# A minibinder against the helical face of a DUF5082 protein

The binder covered a surface formed by two helical stretches of a DUF5082 domain-containing protein from Eubacteriales. Methionine, leucine, valine and phenylalanine side chains made a nonpolar strip along this face, bordered by polar and charged residues.

Target sequence: MAGIYWYECRIEEAQRKIASLKDKLDNLNSMKSEVSNGADITQGQIEKKRKTAKDLLMMESRLPLVRSLNDKVQENVDDTFRYNMLSKFDDADAEVNSAIHKVQEEIEEQNEIIRQCRLEIIRIQEEERREAARRESERNKI

Starting binder, 66 residues: MSKKSSPLAELFGRALVRAAQNGRNPKEAIRAFIKLVVDDEDVNPDTPPDSPAGKRLEKVAEEIRK

In silico complex, binder last:
Amino acid sequence: MAGIYWYECRIEEAQRKIASLKDKLDNLNSMKSEVSNGADITQGQIEKKRKTAKDLLMMESRLPLVRSLNDKVQENVDDTFRYNMLSKFDDADAEVNSAIHKVQEEIEEQNEIIRQCRLEIIRIQEEERREAARRESERNKI
Amino acid sequence: MSKKSSPLAELFGRALVRAAQNGRNPKEAIRAFIKLVVDDEDVNPDTPPDSPAGKRLEKVAEEIRK
């Protein structure tokens, strides 16, 4: 009885912690989605600015060679700038993923505690059944 | 369909967009934001922006934006 109650309390505590960890996981998953959304917005902004700058330059330049050289320079700067900006979102995504994995590992640890507690409750219940059978056998000897 | 984004997640995403525009790499501020989300018991999907926990998140989001 006292042993079973103690294990039941531990199970309830672990279940509450899992519920809290799942709320944190929901927050982290939403943050991961917003990292992706932010990267998409940033990529679109870079592409729009590049197109606008190219269009304005084409309208102002009368020399095709000058336009060609500027296009090549612009592509190199944009590609390097785009890579550096997008890598920051990859870094943020990696940090969120690391936190997600840590929270998932904590949930698994709590599930293992619950499993072990349930096994101990079964062992205690089997002991009570064995003791009851022994008492019944002793009564029948008389 | 897709899950609605929480206000704290939108705050985080907007802060990252601003940081990228400023050319900064705010890794420590990003980690601090994530640590609040994971460690702070008052931070959950429904945390109001004007609550004490929401204000702590906003302060860290400002550090990301810088």

At the start, the binder's helix 1 laid F12 and L16 against target M31, V35, F89, A92 and V96, while its helix 2 reached target L28, E95 and V103. Each step applied one or more changes to the current lead, meaning the best binder so far. All structures and outcomes were computed, so experiments might show different effects.

## The ends of the nonpolar strip

Step 1, V38I in helix 2, was predicted to bind worse. The valine had rested against target L28 and V103 and made a backbone hydrogen bond to target K24. The variant could not be placed reliably on the target, perhaps because the site had little room for an extra methyl group. V38 stayed.

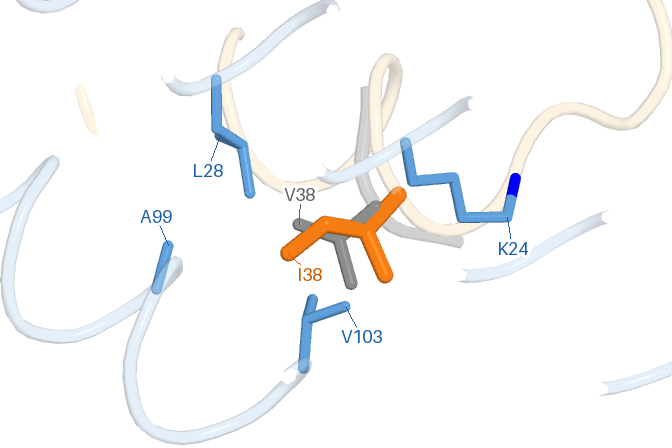
Binder change V38I, with the old side chain in gray, the new one in orange, and target K24, L28, A99 and V103 in blue. These views use one predicted model apiece and draw its polar contacts as dashes; some don't hold up in repeat predictions, and the text doesn't count them.

With Q21Y in helix 1, step 2, the modelled interaction got much weaker. The glutamine had hydrogen-bonded to target Q45, and no dependable binding arrangement emerged with tyrosine. A rigid ring may have been unable to stand in for the flexible amide, and the change was dropped.

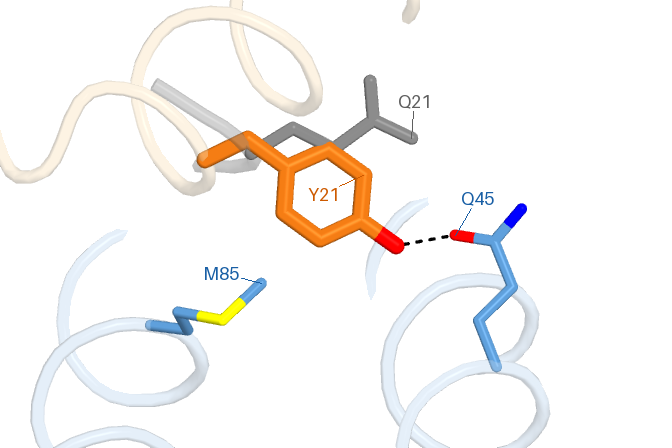
Q21Y beside target Q45 and M85.

Step 3, L8Q in helix 1, was predicted to be beneficial. Leucine had leaned on target N27 and M31, whereas glutamine hydrogen-bonded to N27. Binder S6 also gained a hydrogen bond to that asparagine, while binder P45 lost contact with target D23. An amide probably suited this polar border better than a hydrocarbon did. This design became the current lead.

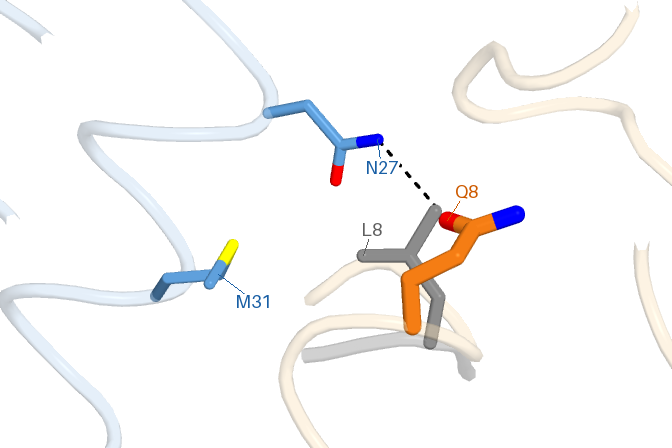
L8Q with target N27 and M31.

## The central patch and flanking loops

Step 4 combined A9F and Q21T in helix 1 with G23Q in the following loop, and was predicted to bind far worse. Binder A9 had sat against target S30 and M31, Q21 had bonded to target Q45, and G23 had grazed target K88. Crowding by the new ring was plausible, but the complex was too uncertain to interpret and no single change could be blamed. None was kept.

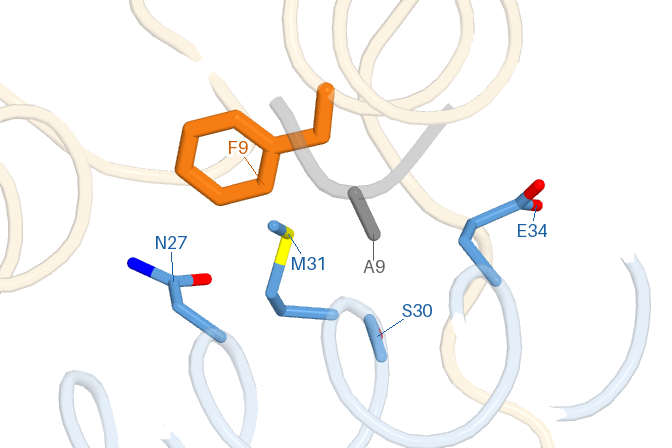
A9F among target N27, S30, M31 and E34.

S6Q in the N-terminal loop and R31A in helix 2 made step 5 inferior by the score. Q6 touched target S30 in place of serine's hydrogen bond to target N27, and A31 gave up arginine's salt bridge and most of its contact with target E95. Binder S5 also let go of target E34, and binder Q8 lost its hydrogen bond. A new salt bridge from binder D39 to target K102 apparently did not repay these losses, so the current lead stood.

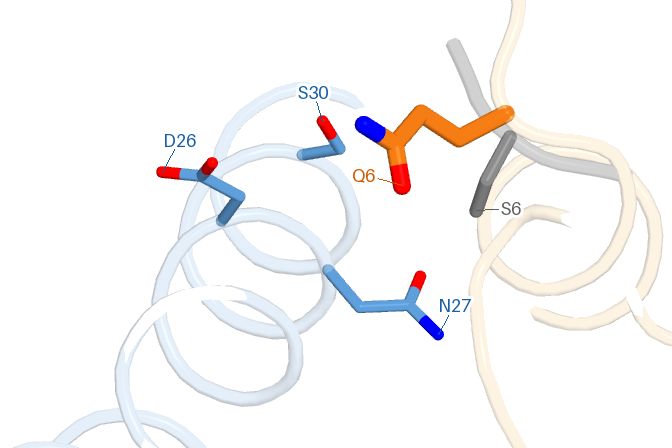
S6Q near target D26, N27 and S30.

Step 6, E41L in the loop after helix 2, was predicted to be strongly deleterious and was discarded. The glutamate had only brushed target K24, and the variant had no reliable placement. So slight a contact did not explain the result, although a longer-range attraction to the lysine may have been lost.

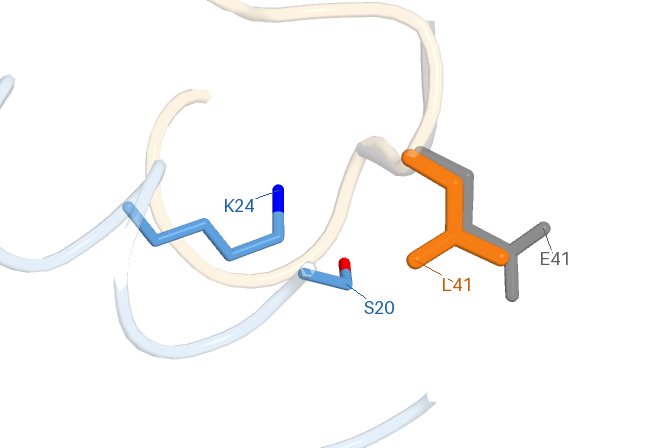
E41L laid onto the earlier design's pose, with target S20 and K24.

In step 7, A9Y and F12I in helix 1 made the modelled interaction far weaker. Alanine had fitted against target S30 and M31, and phenylalanine had lain on the nonpolar patch around target M31 and V35. The new contacts could not be established. Added bulk at binder position 9, loss of the ring at 12, or both could have spoiled the fit, and neither change was retained.

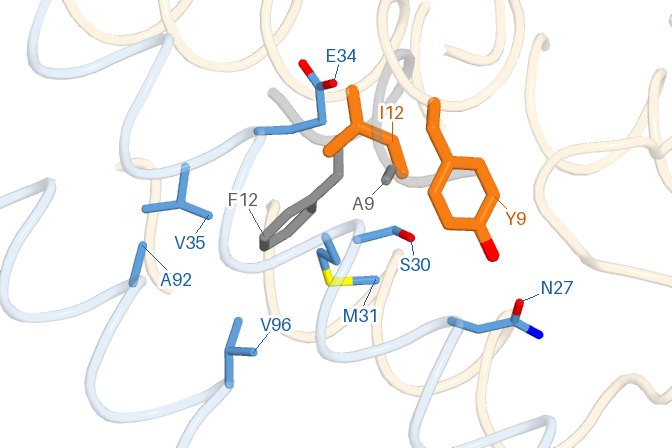
A9Y and F12I with target N27, S30, M31, E34, V35, A92 and V96.

Step 8, G23A in the loop between helices 1 and 2, was predicted to bind much worse. Glycine's marginal contact with target K88 did not account for this, and the alanine variant gave no trustworthy complex. Glycine can adopt backbone angles that other residues find costly, so the turn may have depended on it. G23 remained.

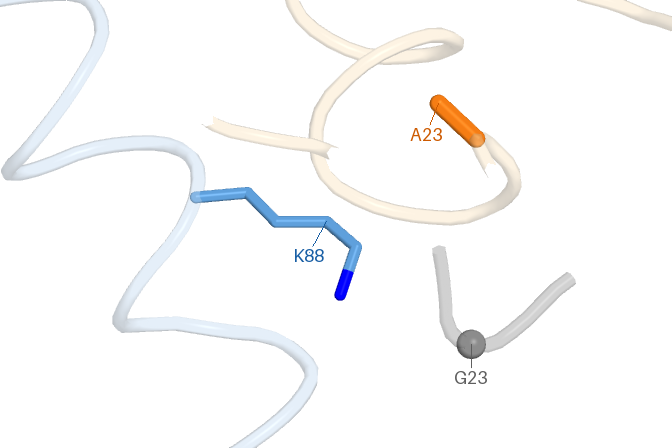
G23A laid onto the earlier design's pose, next to target K88.

Step 9 paired S5A in the N-terminal loop with F12D in helix 1 and was far inferior by the score. Serine had hydrogen-bonded to target E34, and phenylalanine had covered target M31 and V35. How the variant would sit was unclear. Burying a carboxylate on that patch would probably be costly, but the lost hydroxyl could also have mattered. Both changes were dropped.

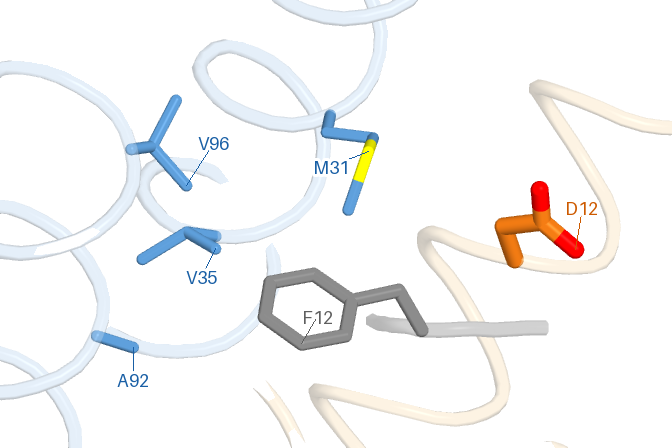
F12D with target M31, V35, A92 and V96.

The modelled interaction also got much weaker in step 10, with F33L in helix 2. The phenylalanine had pressed against target M31, and the leucine variant found no well-defined position. Aromatic rings pair favorably with methionine, and this one may also have braced the binder's own helices. Hydrophobicity alone seemed insufficient, and F33 was kept.

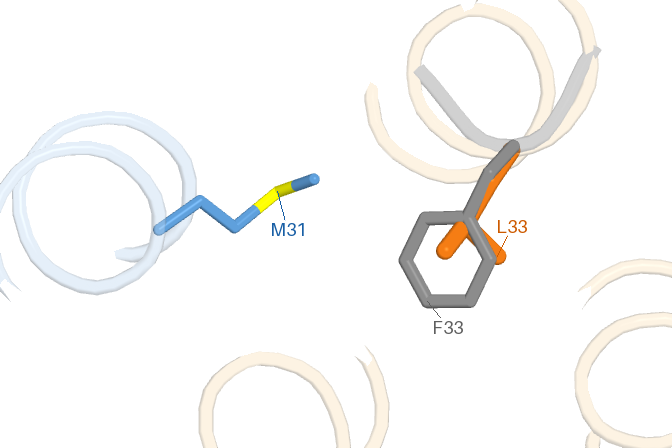
F33L beside target M31.

## The charged rim and the connecting loop

Step 11, E10R in helix 1 with K27R in helix 2, was predicted to bind better. Binder E10 had placed a negative charge close to target E34, whereas R10 made only glancing contact with it. R27 preserved lysine's salt bridge to target D91, though with less packing. Relief of charge repulsion was a likely reason, but the changes were not tested separately. Both joined L8Q in the current lead.

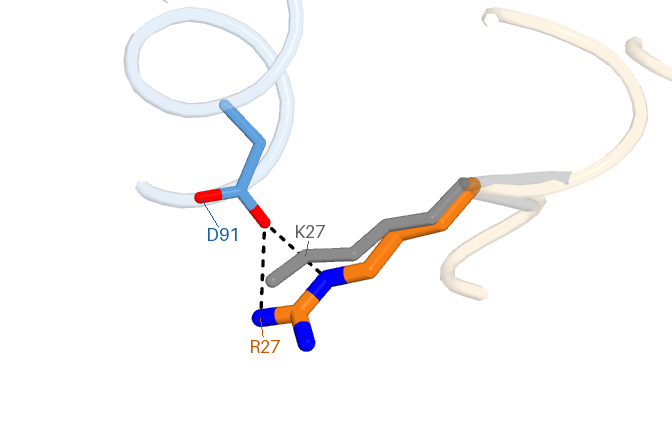
K27R with target D91.

Two loop changes, N25R and D40E, were predicted to be deleterious in step 12. Asparagine had lain against target K88 and hydrogen-bonded to target D91, and arginine replaced both contacts with a salt bridge to D91. E40 retained the backbone hydrogen bond to target K24, while binder V37 lost contact with target L28. The added ion pair may have been worth less than the lost packing. Neither change was adopted.

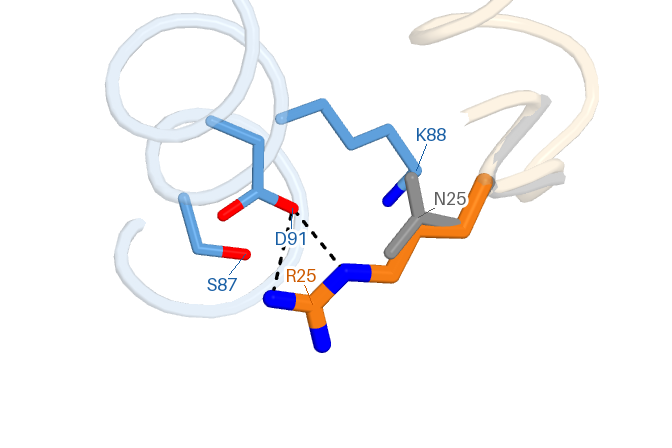
N25R near target S87, K88 and D91.

Step 13 brought V17T in helix 1 together with R24I and N25Y in the connecting loop, and was superior by the score. Threonine, similar in shape to valine, kept its contacts with target G38 and F89. I24 lost the backbone hydrogen bond that R24 had made to target K88. Y25 gave up asparagine's hydrogen bond to target D91, but spread over target K88, D91 and A92 and hydrogen-bonded to the backbone of A92.

Nearby, binder Q21 gained a hydrogen bond to target T42 and contact with target M85, while binder A20 exchanged M85 for target K88. Binder R27 lost its bridge to target D91, and binder I30 left target A92. The tyrosine's broad contact may have helped, although its share could not be isolated. All three changes entered the current lead.

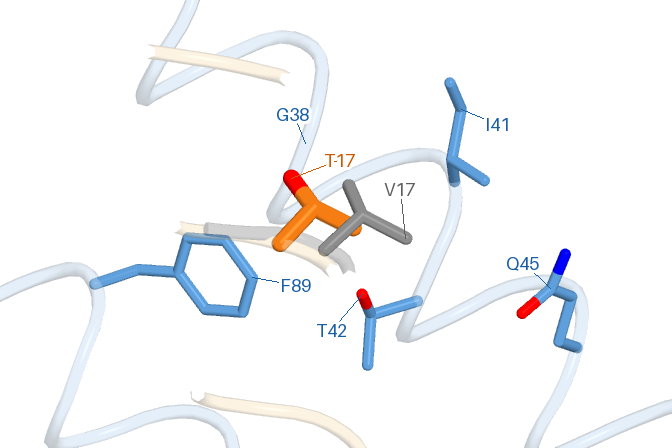
V17T with target G38, I41, T42, Q45 and F89.

Step 14, I24V in the same loop, was predicted to be neutral. Both side chains only skimmed target K88, which suggested that the extra methyl group did little at the interface. The current lead kept I24.

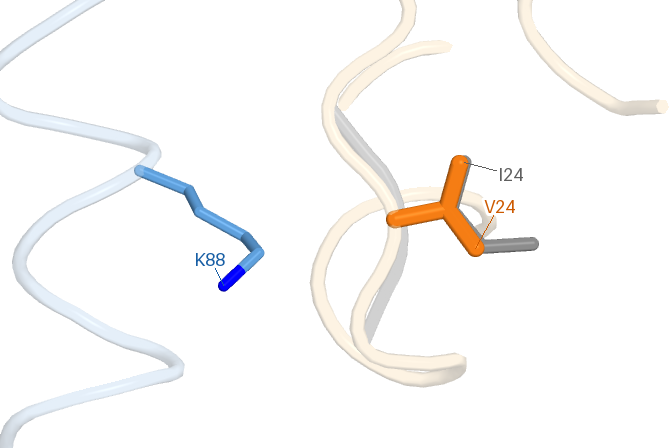
I24V beside target K88.

## The contact face of helix 1

With S6A in the N-terminal loop and G13I and L16F in helix 1, step 15 was predicted to bind far worse. Binder S6 had hydrogen-bonded to target N27, G13 had lain just within reach of target E34, and L16 had nestled among target V35, F89 and A92. The variant's contacts were unresolved. Two larger side chains might have held the helix off the target, and the lost serine hydroxyl might have added to the cost. The set was rejected.

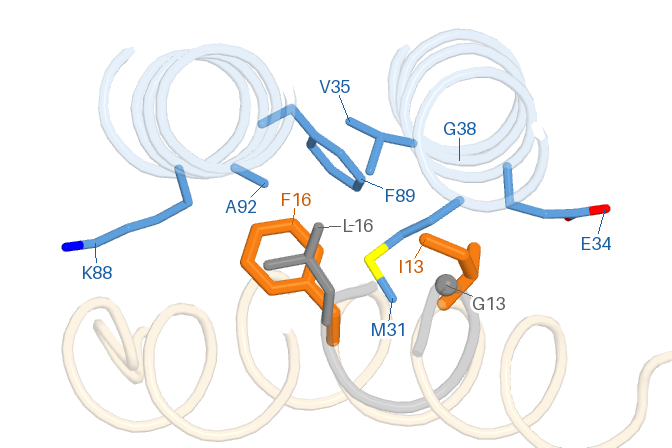
L16F and G13I with target M31, E34, V35, G38, K88, F89 and A92.

Step 16 combined A9P and F12L in helix 1 with G23K in the connecting loop, and the modelled interaction got much weaker. Binder A9 and F12 had together covered target S30, M31 and V35, while G23 had scarcely met target K88. No credible complex was obtained. Proline could have distorted the helix, leucine underfilled the patch, or lysine strained the turn. None was carried forward.

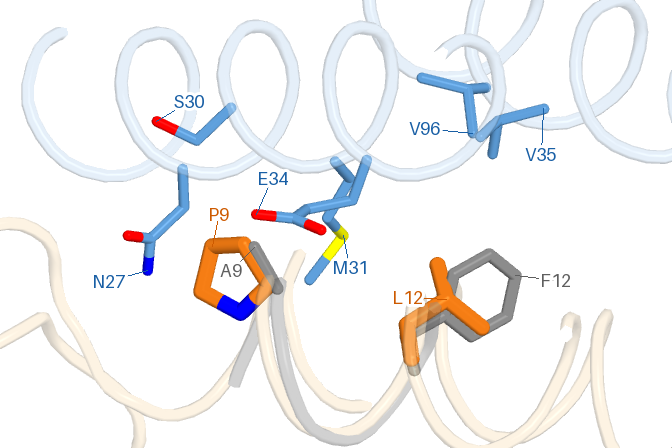
A9P and F12L with target N27, S30, M31, E34, V35 and V96.

## The whole interface

The best design came from step 13 and carried L8Q, E10R, V17T, R24I, N25Y and K27R. It was predicted to bind far better than the starting binder, and its interface was modelled with confidence. Some contacts had shifted along the way: binder R27 now paired with target E95, and Q8 was no longer among the main contacts, although the bond from binder S6 to target N27 persisted.

Final sequence: MSKKSSPQARLFGRALTRAAQNGIYPREAIRAFIKLVVDDEDVNPDTPPDSPAGKRLEKVAEEIRK

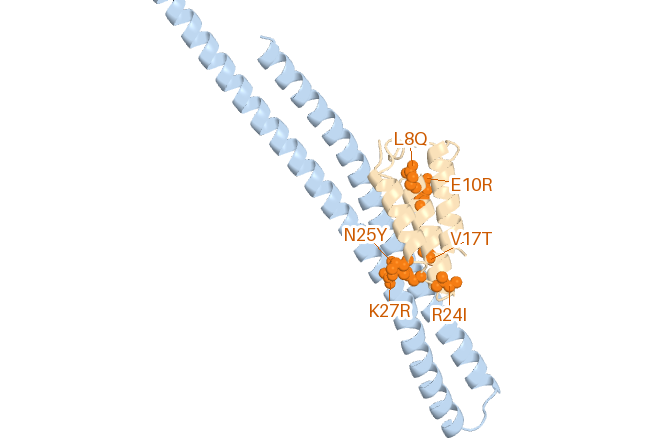
The whole final complex, with the target in pale blue, the binder in pale orange, and side chains that differ from the start as orange spheres.

The predictions favored a closely fitted nonpolar center. Binder F12 and F33 lay on target M31, L16 met target V35, F89 and A92, and I34, V37 and V38 extended the cover to target V96, L28 and V103. Single changes supported an aromatic ring over leucine at binder position 33, and valine over isoleucine at 38. The case for keeping binder F12, L16 and the small A9 and G13 rested on combined changes only.

At the edges, the predictions favored hydrogen-bonding side chains: binder S5 for target E34, S6 and Q8 near target N27, and Q21 for target T42 and Q45. Within combinations, they also favored tyrosine at binder position 25, arginines at 27 and 31 facing the target's acidic rim, and no negative charge at 10. The changes to avoid, by these predictions, were added bulk on the contact face of helix 1, loss of either central phenylalanine, and replacement of binder G23 or E41, two loop residues that mattered despite hardly touching the target.